The target is a heavy metal-associated domain-containing protein from Ferrovibrio sp.: MLRIFVQNMTCGGCEKKIREGLSGIAGVEGVTVDRSQKRVHVVGPATEEEVIEIIKALGFSAEVLPARGSD

Our starting binder is an antibody Fv: VH: EVQLLESGGGLVQPGGSLRLSCAASGFDFRYYDMSWVRQAPGKGLEWVSAISGKEGKTYYADSVKGRFTISRDNSKNTLYLQMNSLRAEDTAVYYCAKVNGRLKAFDFWGQGTLVTVSS VL: DIVMTQSPDSLAVSLGERATINCKSSQSLVSDILDVNLLAWYQQKPGQPPKLLIYWASNRASGVPDRFSGSGSGTDFTLTISSLQAEDVAVYYCQQGYGIPFTFGQGTKVEIK

The site spans two helical stretches of the target, Lys17 to Gly24 and Glu50 to Leu58, and neighboring loops carrying Ile25, Ala26, Gly27 and Pro45. At the outset, VH meets the loops, VL lies against the helices, and CDR-H3 reaches both. Numbering is sequential along each chain; antibody residues are marked VH or VL, and unmarked residues belong to the target.

All structures are models, and every verdict on binding reflects the predicted quality of the interface, with no experiment behind it. Each mutant is built on and compared with the best design so far, the parent sequence.

We begin in CDR-L1 with VL Ile33→Thr, which is computed to be favorable. The isoleucine rests against Glu20, whereas threonine only grazes it. Less contact does not itself explain a gain, but a small polar group may be a better neighbor for an exposed carboxylate. The threonine joins the parent sequence.

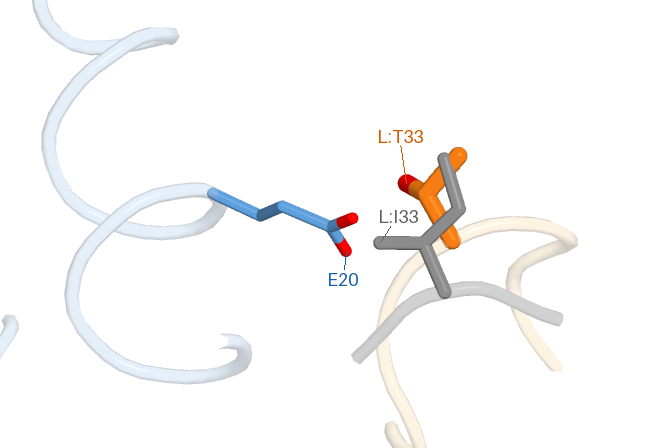
VL Ile33→Thr beside Glu20, with the old side chain in gray, the new one in orange and target residues in blue. Each close-up shows one of several predicted models, with close polar atoms joined by dashes; only those that persist from model to model count as bonds in the text.

Over in CDR-H1, VH Tyr31→Pro is computed to be unfavorable. Tyrosine lies across Gly27 and Pro45, while proline keeps Gly27 alone. Its compact ring probably cannot reach across this loop surface, so we keep tyrosine.

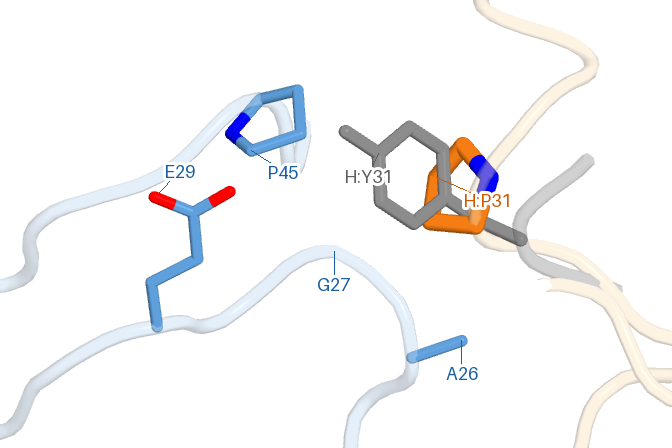
VH Tyr31→Pro with Ala26, Gly27, Glu29 and Pro45.

The CDR-L2 pair VL Trp56→Leu and VL Asn59→Leu is computed to be strongly unfavorable. In the parent sequence, the tryptophan covers Ile54, Ala57 and Leu58, and the asparagine touches Ala57; the mutant has no reliable pose. Losing a broad ring from a hydrophobic patch is a plausible cause, though we cannot separate the two swaps.

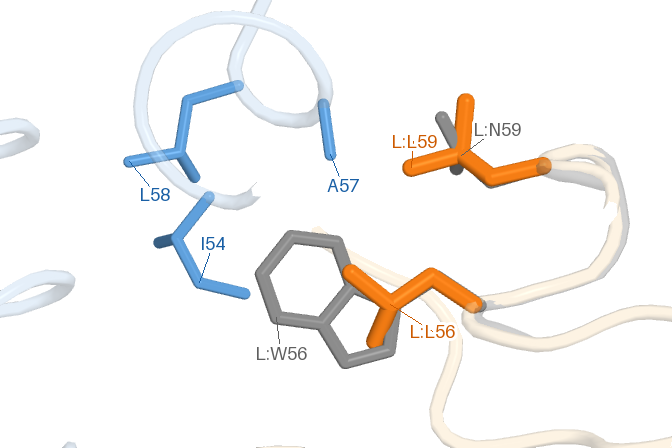
VL Trp56→Leu and VL Asn59→Leu laid onto the parent's pose, with Ile54, Ala57 and Leu58.

With VH Tyr31→Asn, the computed result is strongly unfavorable. The ring that met Gly27 and Pro45 is gone, and the model cannot place the antibody with confidence. A short polar amide seems poorly suited to this largely nonpolar surface.

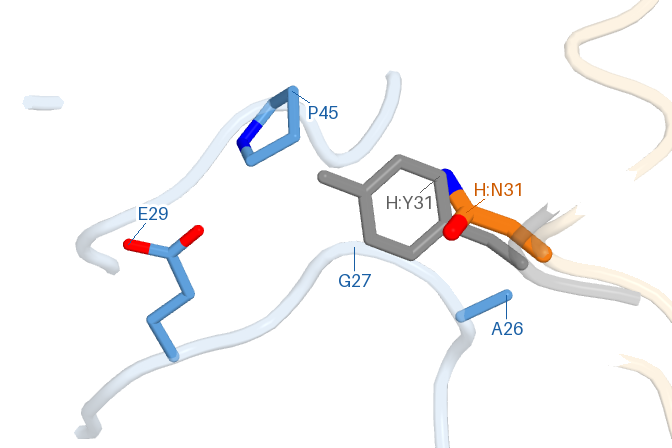
VH Tyr31→Asn near Ala26, Gly27, Glu29 and Pro45.

In CDR-H3, VH Leu103→Tyr is computed to be highly unfavorable. Leucine only brushes Ile54, yet with tyrosine no dependable pose emerges. So light a contact hardly explains the loss; perhaps the larger ring crowds the interface or reshapes the loop.

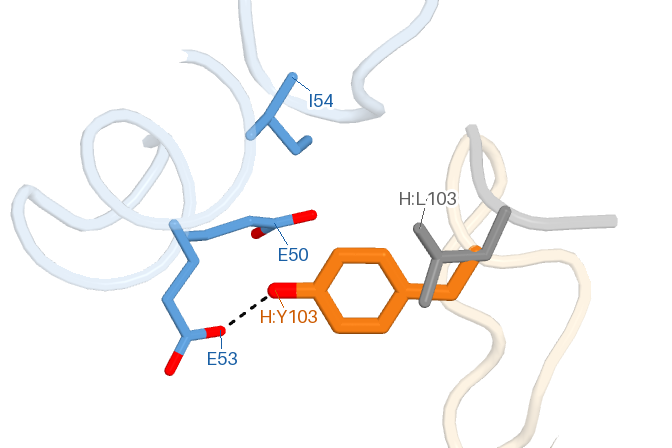
VH Leu103→Tyr with Glu50, Glu53 and Ile54.

Shortening a CDR-L1 side chain, VL Leu34→Val, is computed to be unfavorable. Leucine bridges the helices, touching Glu20 and Gly21 on one and Leu58 on the other. Valine retains only Glu20, which suggests that reach matters as well as hydrophobicity.

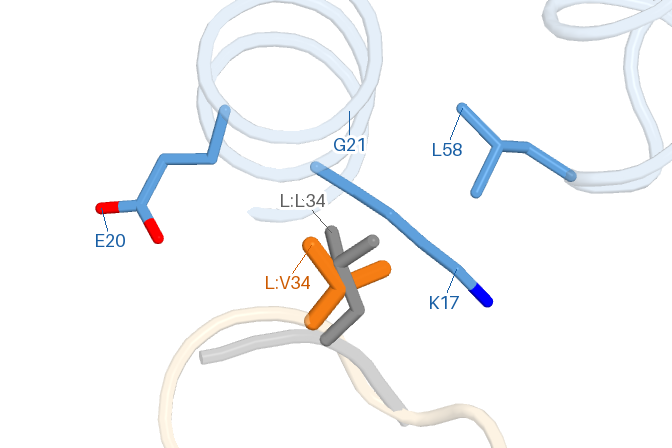
VL Leu34→Val among Lys17, Glu20, Gly21 and Leu58.

Combining VH Arg102→Met with VL Asn59→Trp is computed to be strongly unfavorable. The arginine, in CDR-H3, hydrogen-bonds to the backbone of Glu20 and lies along Gly21, Gly24, Ile25 and Ile54. Methionine cannot donate that bond, and tryptophan adds bulk where asparagine met Ala57. Either could account for the lack of a convincing pose.

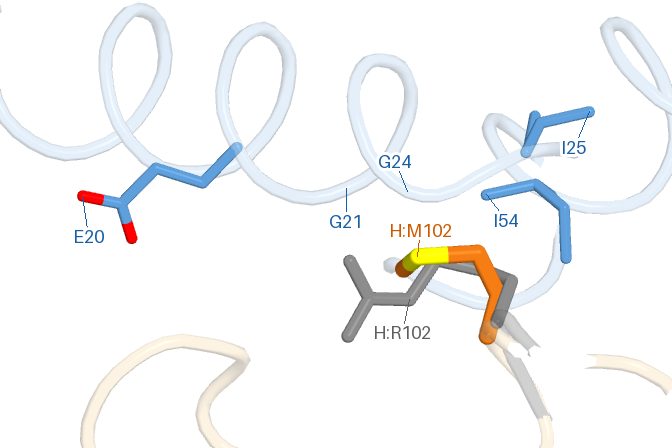
VH Arg102→Met laid onto the parent's pose, with Glu20, Gly21, Gly24, Ile25 and Ile54.

The framework swap VL Tyr55→Phe is computed to be about neutral. Removing the hydroxyl costs the hydrogen bond to Glu53, but the ring still sits against Glu53 and Ala57. The ring apparently does most of the work, perhaps because water can satisfy the glutamate instead. The parent sequence keeps tyrosine.

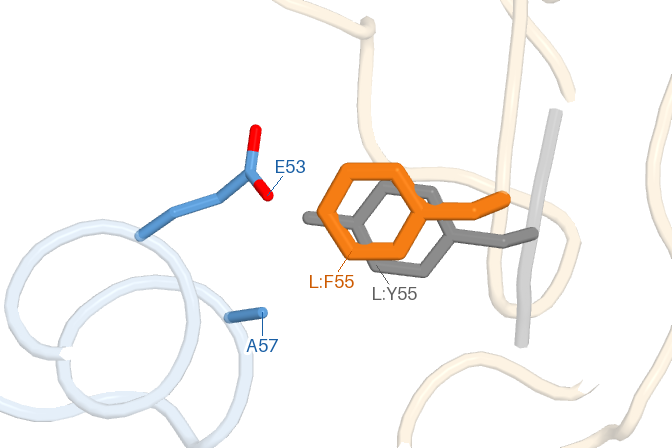
VL Tyr55→Phe against Glu53 and Ala57.

Now take VH Arg102→Gln, computed to be unfavorable. Glutamine preserves the backbone hydrogen bond to Glu20, adds one to the backbone of Gly21, and still touches Gly21, Gly24 and Ile25. VH Tyr31 even gains a hydrogen bond to Glu29. But the contact with Ile54 disappears, along with the positive charge. Extra hydrogen bonds seem not to compensate for arginine's reach, or perhaps its charge near an acidic surface.

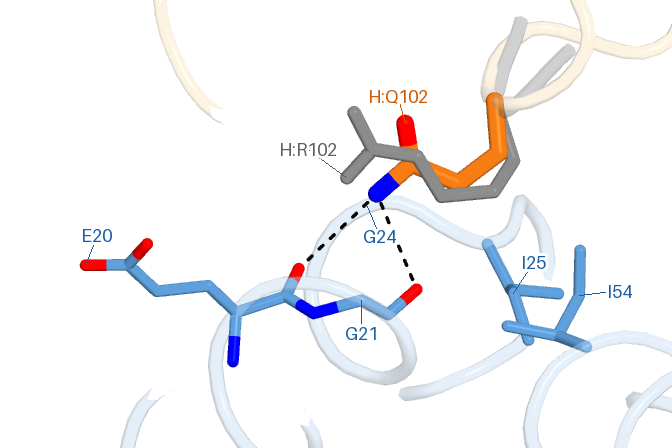
VH Arg102→Gln with Glu20, Gly21, Gly24, Ile25 and Ile54.

For VH Arg102→Asn together with VL Trp56→Met, the computed effect is severely unfavorable, and the pose becomes uncertain. Asparagine is probably too short to stretch from Glu20 to Ile54, and methionine lacks the flat face that covered Ile54, Ala57 and Leu58. We cannot tell how much each contributes.

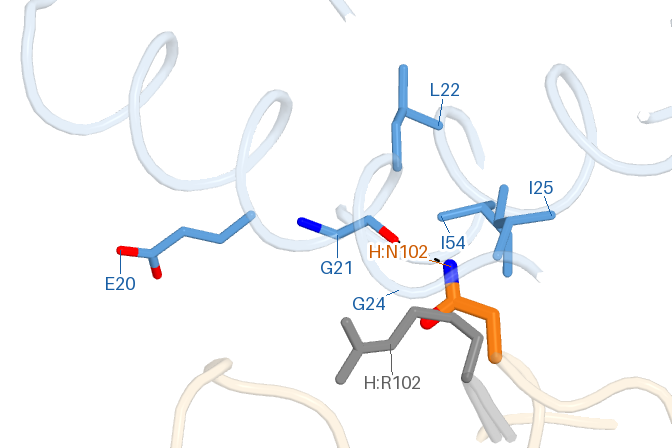
VH Arg102→Asn near Glu20, Gly21, Gly24, Ile25 and Ile54.

Back in CDR-H1, VH Tyr31→Ile is computed to be favorable. Where tyrosine touched Gly27 and Pro45, isoleucine touches Ala26 and Pro45. Alongside the proline and asparagine mutants, this suggests that the position wants a substantial hydrophobic side chain, which need not be aromatic. We carry isoleucine forward with VL Thr33.

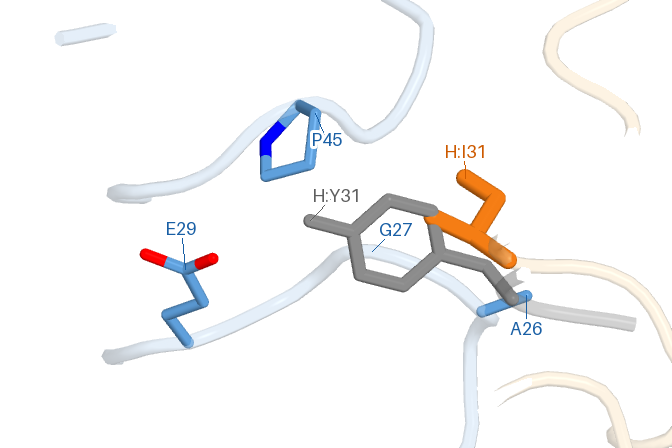
VH Tyr31→Ile with Ala26, Gly27, Glu29 and Pro45.

VH Lys104→Pro leaves the computed outcome essentially unchanged. Neither residue makes lasting contact with the target, and CDR-H3 seems to tolerate the stiffer backbone here. With nothing gained, lysine stays.

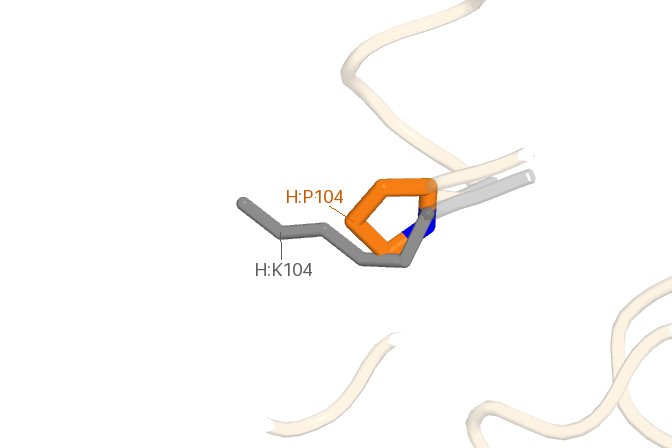
VH Lys104→Pro, with no target residue close enough to show.

Pairing VH Arg102→Gln with VL Val36→Met is computed to be unfavorable. Glutamine again bonds to the backbone of Glu20 and Gly21 and again loses Ile54. In CDR-L1, methionine reaches Leu58, whereas valine had no steady partner. That added hydrophobic contact does not rescue the mutant, and its value alone is untested.

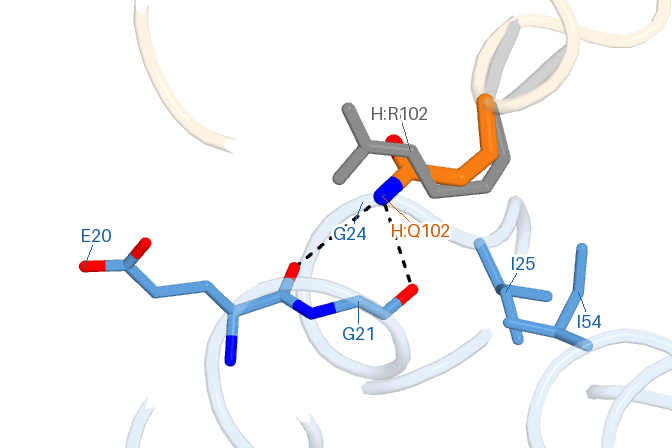
VH Arg102→Gln, from the mutant with VL Val36→Met, beside Glu20, Gly21, Gly24, Ile25 and Ile54.

The mutant carrying VH Arg102→Lys and VL Leu34→Glu is computed to be strongly unfavorable, with no trustworthy pose. Lysine keeps the charge but lacks the flat guanidinium of the arginine that bonded to Glu20. Glutamate replaces a leucine lying on Glu20 and Gly21, potentially putting like charges together. Either swap, or both, may be responsible.

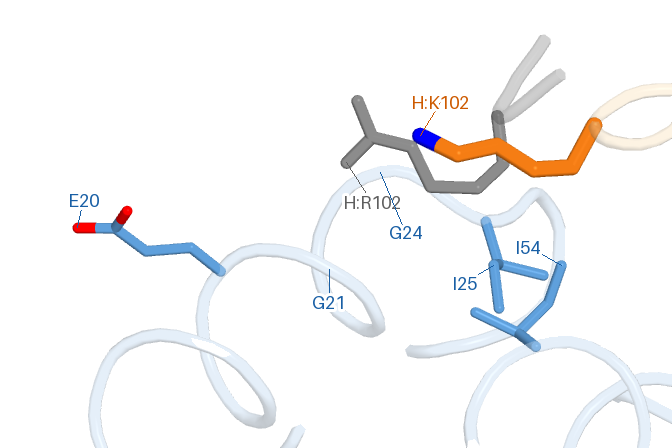
VH Arg102→Lys with Glu20, Gly21, Gly24, Ile25 and Ile54.

When VH Ile31→Ala accompanies VH Arg102→Gln, the outcome is computed to be highly unfavorable. The model no longer settles on a pose, although it did for the earlier glutamine mutants. Trimming the side chain that covered Ala26 and Pro45 probably compounds the loss of arginine, but alanine is not tested by itself.

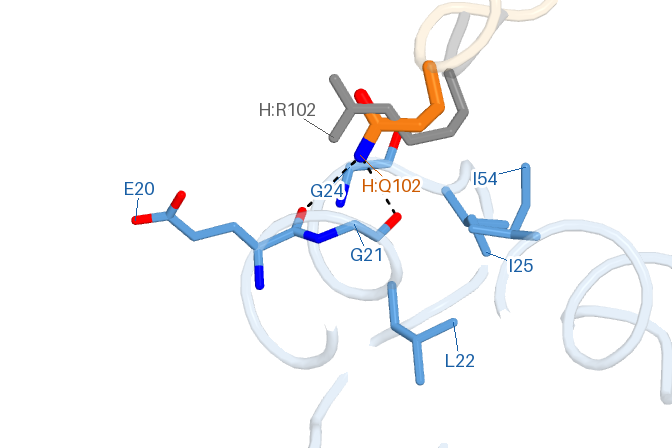
VH Arg102→Gln, from the mutant with VH Ile31→Ala, near Glu20, Gly21, Gly24, Ile25 and Ile54.

VH Gly53→Ser in CDR-H2, with VL Ser31→Asp in CDR-L1, is computed to be favorable. Neither position holds a steady contact with the target before or after. Elsewhere, VH Ile31 gains Gly27 and VL Thr33 settles against Glu20. The swaps may act indirectly by adjusting the loops, though the contacts do not reveal how, or which swap matters. We keep both.

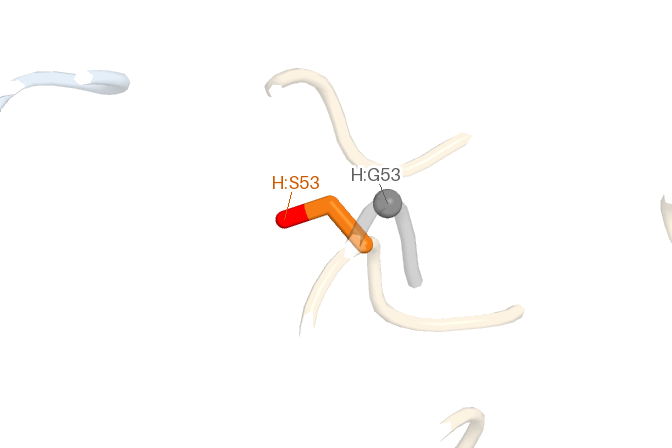
VH Gly53→Ser, with no target residue near enough to draw.

That gives us the best design of the series: VH: EVQLLESGGGLVQPGGSLRLSCAASGFDFRIYDMSWVRQAPGKGLEWVSAISSKEGKTYYADSVKGRFTISRDNSKNTLYLQMNSLRAEDTAVYYCAKVNGRLKAFDFWGQGTLVTVSS VL: DIVMTQSPDSLAVSLGERATINCKSSQSLVDDTLDVNLLAWYQQKPGQPPKLLIYWASNRASGVPDRFSGSGSGTDFTLTISSLQAEDVAVYYCQQGYGIPFTFGQGTKVEIK

It carries VH Tyr31→Ile, VH Gly53→Ser, VL Ser31→Asp and VL Ile33→Thr. Together they are computed to be strongly favorable relative to the start, although confidence in the predicted interface is only moderate.

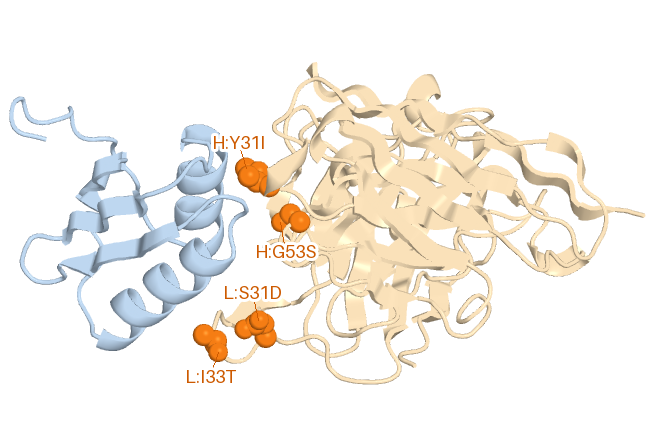
The final complex, with the target in pale blue, the antibody in pale orange and side chains that differ from the start as orange spheres.

So what does this target want? The predictions favor a binder that spans both helices and covers the adjoining loops. At the center, they favor VH Arg102, long enough to bond to the backbone of Glu20 while lying across Gly21, Gly24, Ile25 and Ile54. VL Leu34 supplies hydrophobic reach from Glu20 and Gly21 to Leu58. VL Trp56 spreads a broad ring over Ile54, Ala57 and Leu58, though it is only ever replaced alongside another swap. At VL position 55, an aromatic ring against Glu53 and Ala57 serves with or without its hydroxyl.

Around the edges, the predictions favor a branched hydrophobic residue at VH position 31, over Ala26 and Gly27, and a small polar one at VL position 33, beside Glu20. VH Tyr32 and VH Asn100 hydrogen-bond to Glu50 in the final model, but no mutant tests them.

The predictions argue against proline or asparagine at VH position 31, tyrosine at VH position 103, shortening VL Leu34, and giving up VH Arg102, even in exchange for extra hydrogen bonds.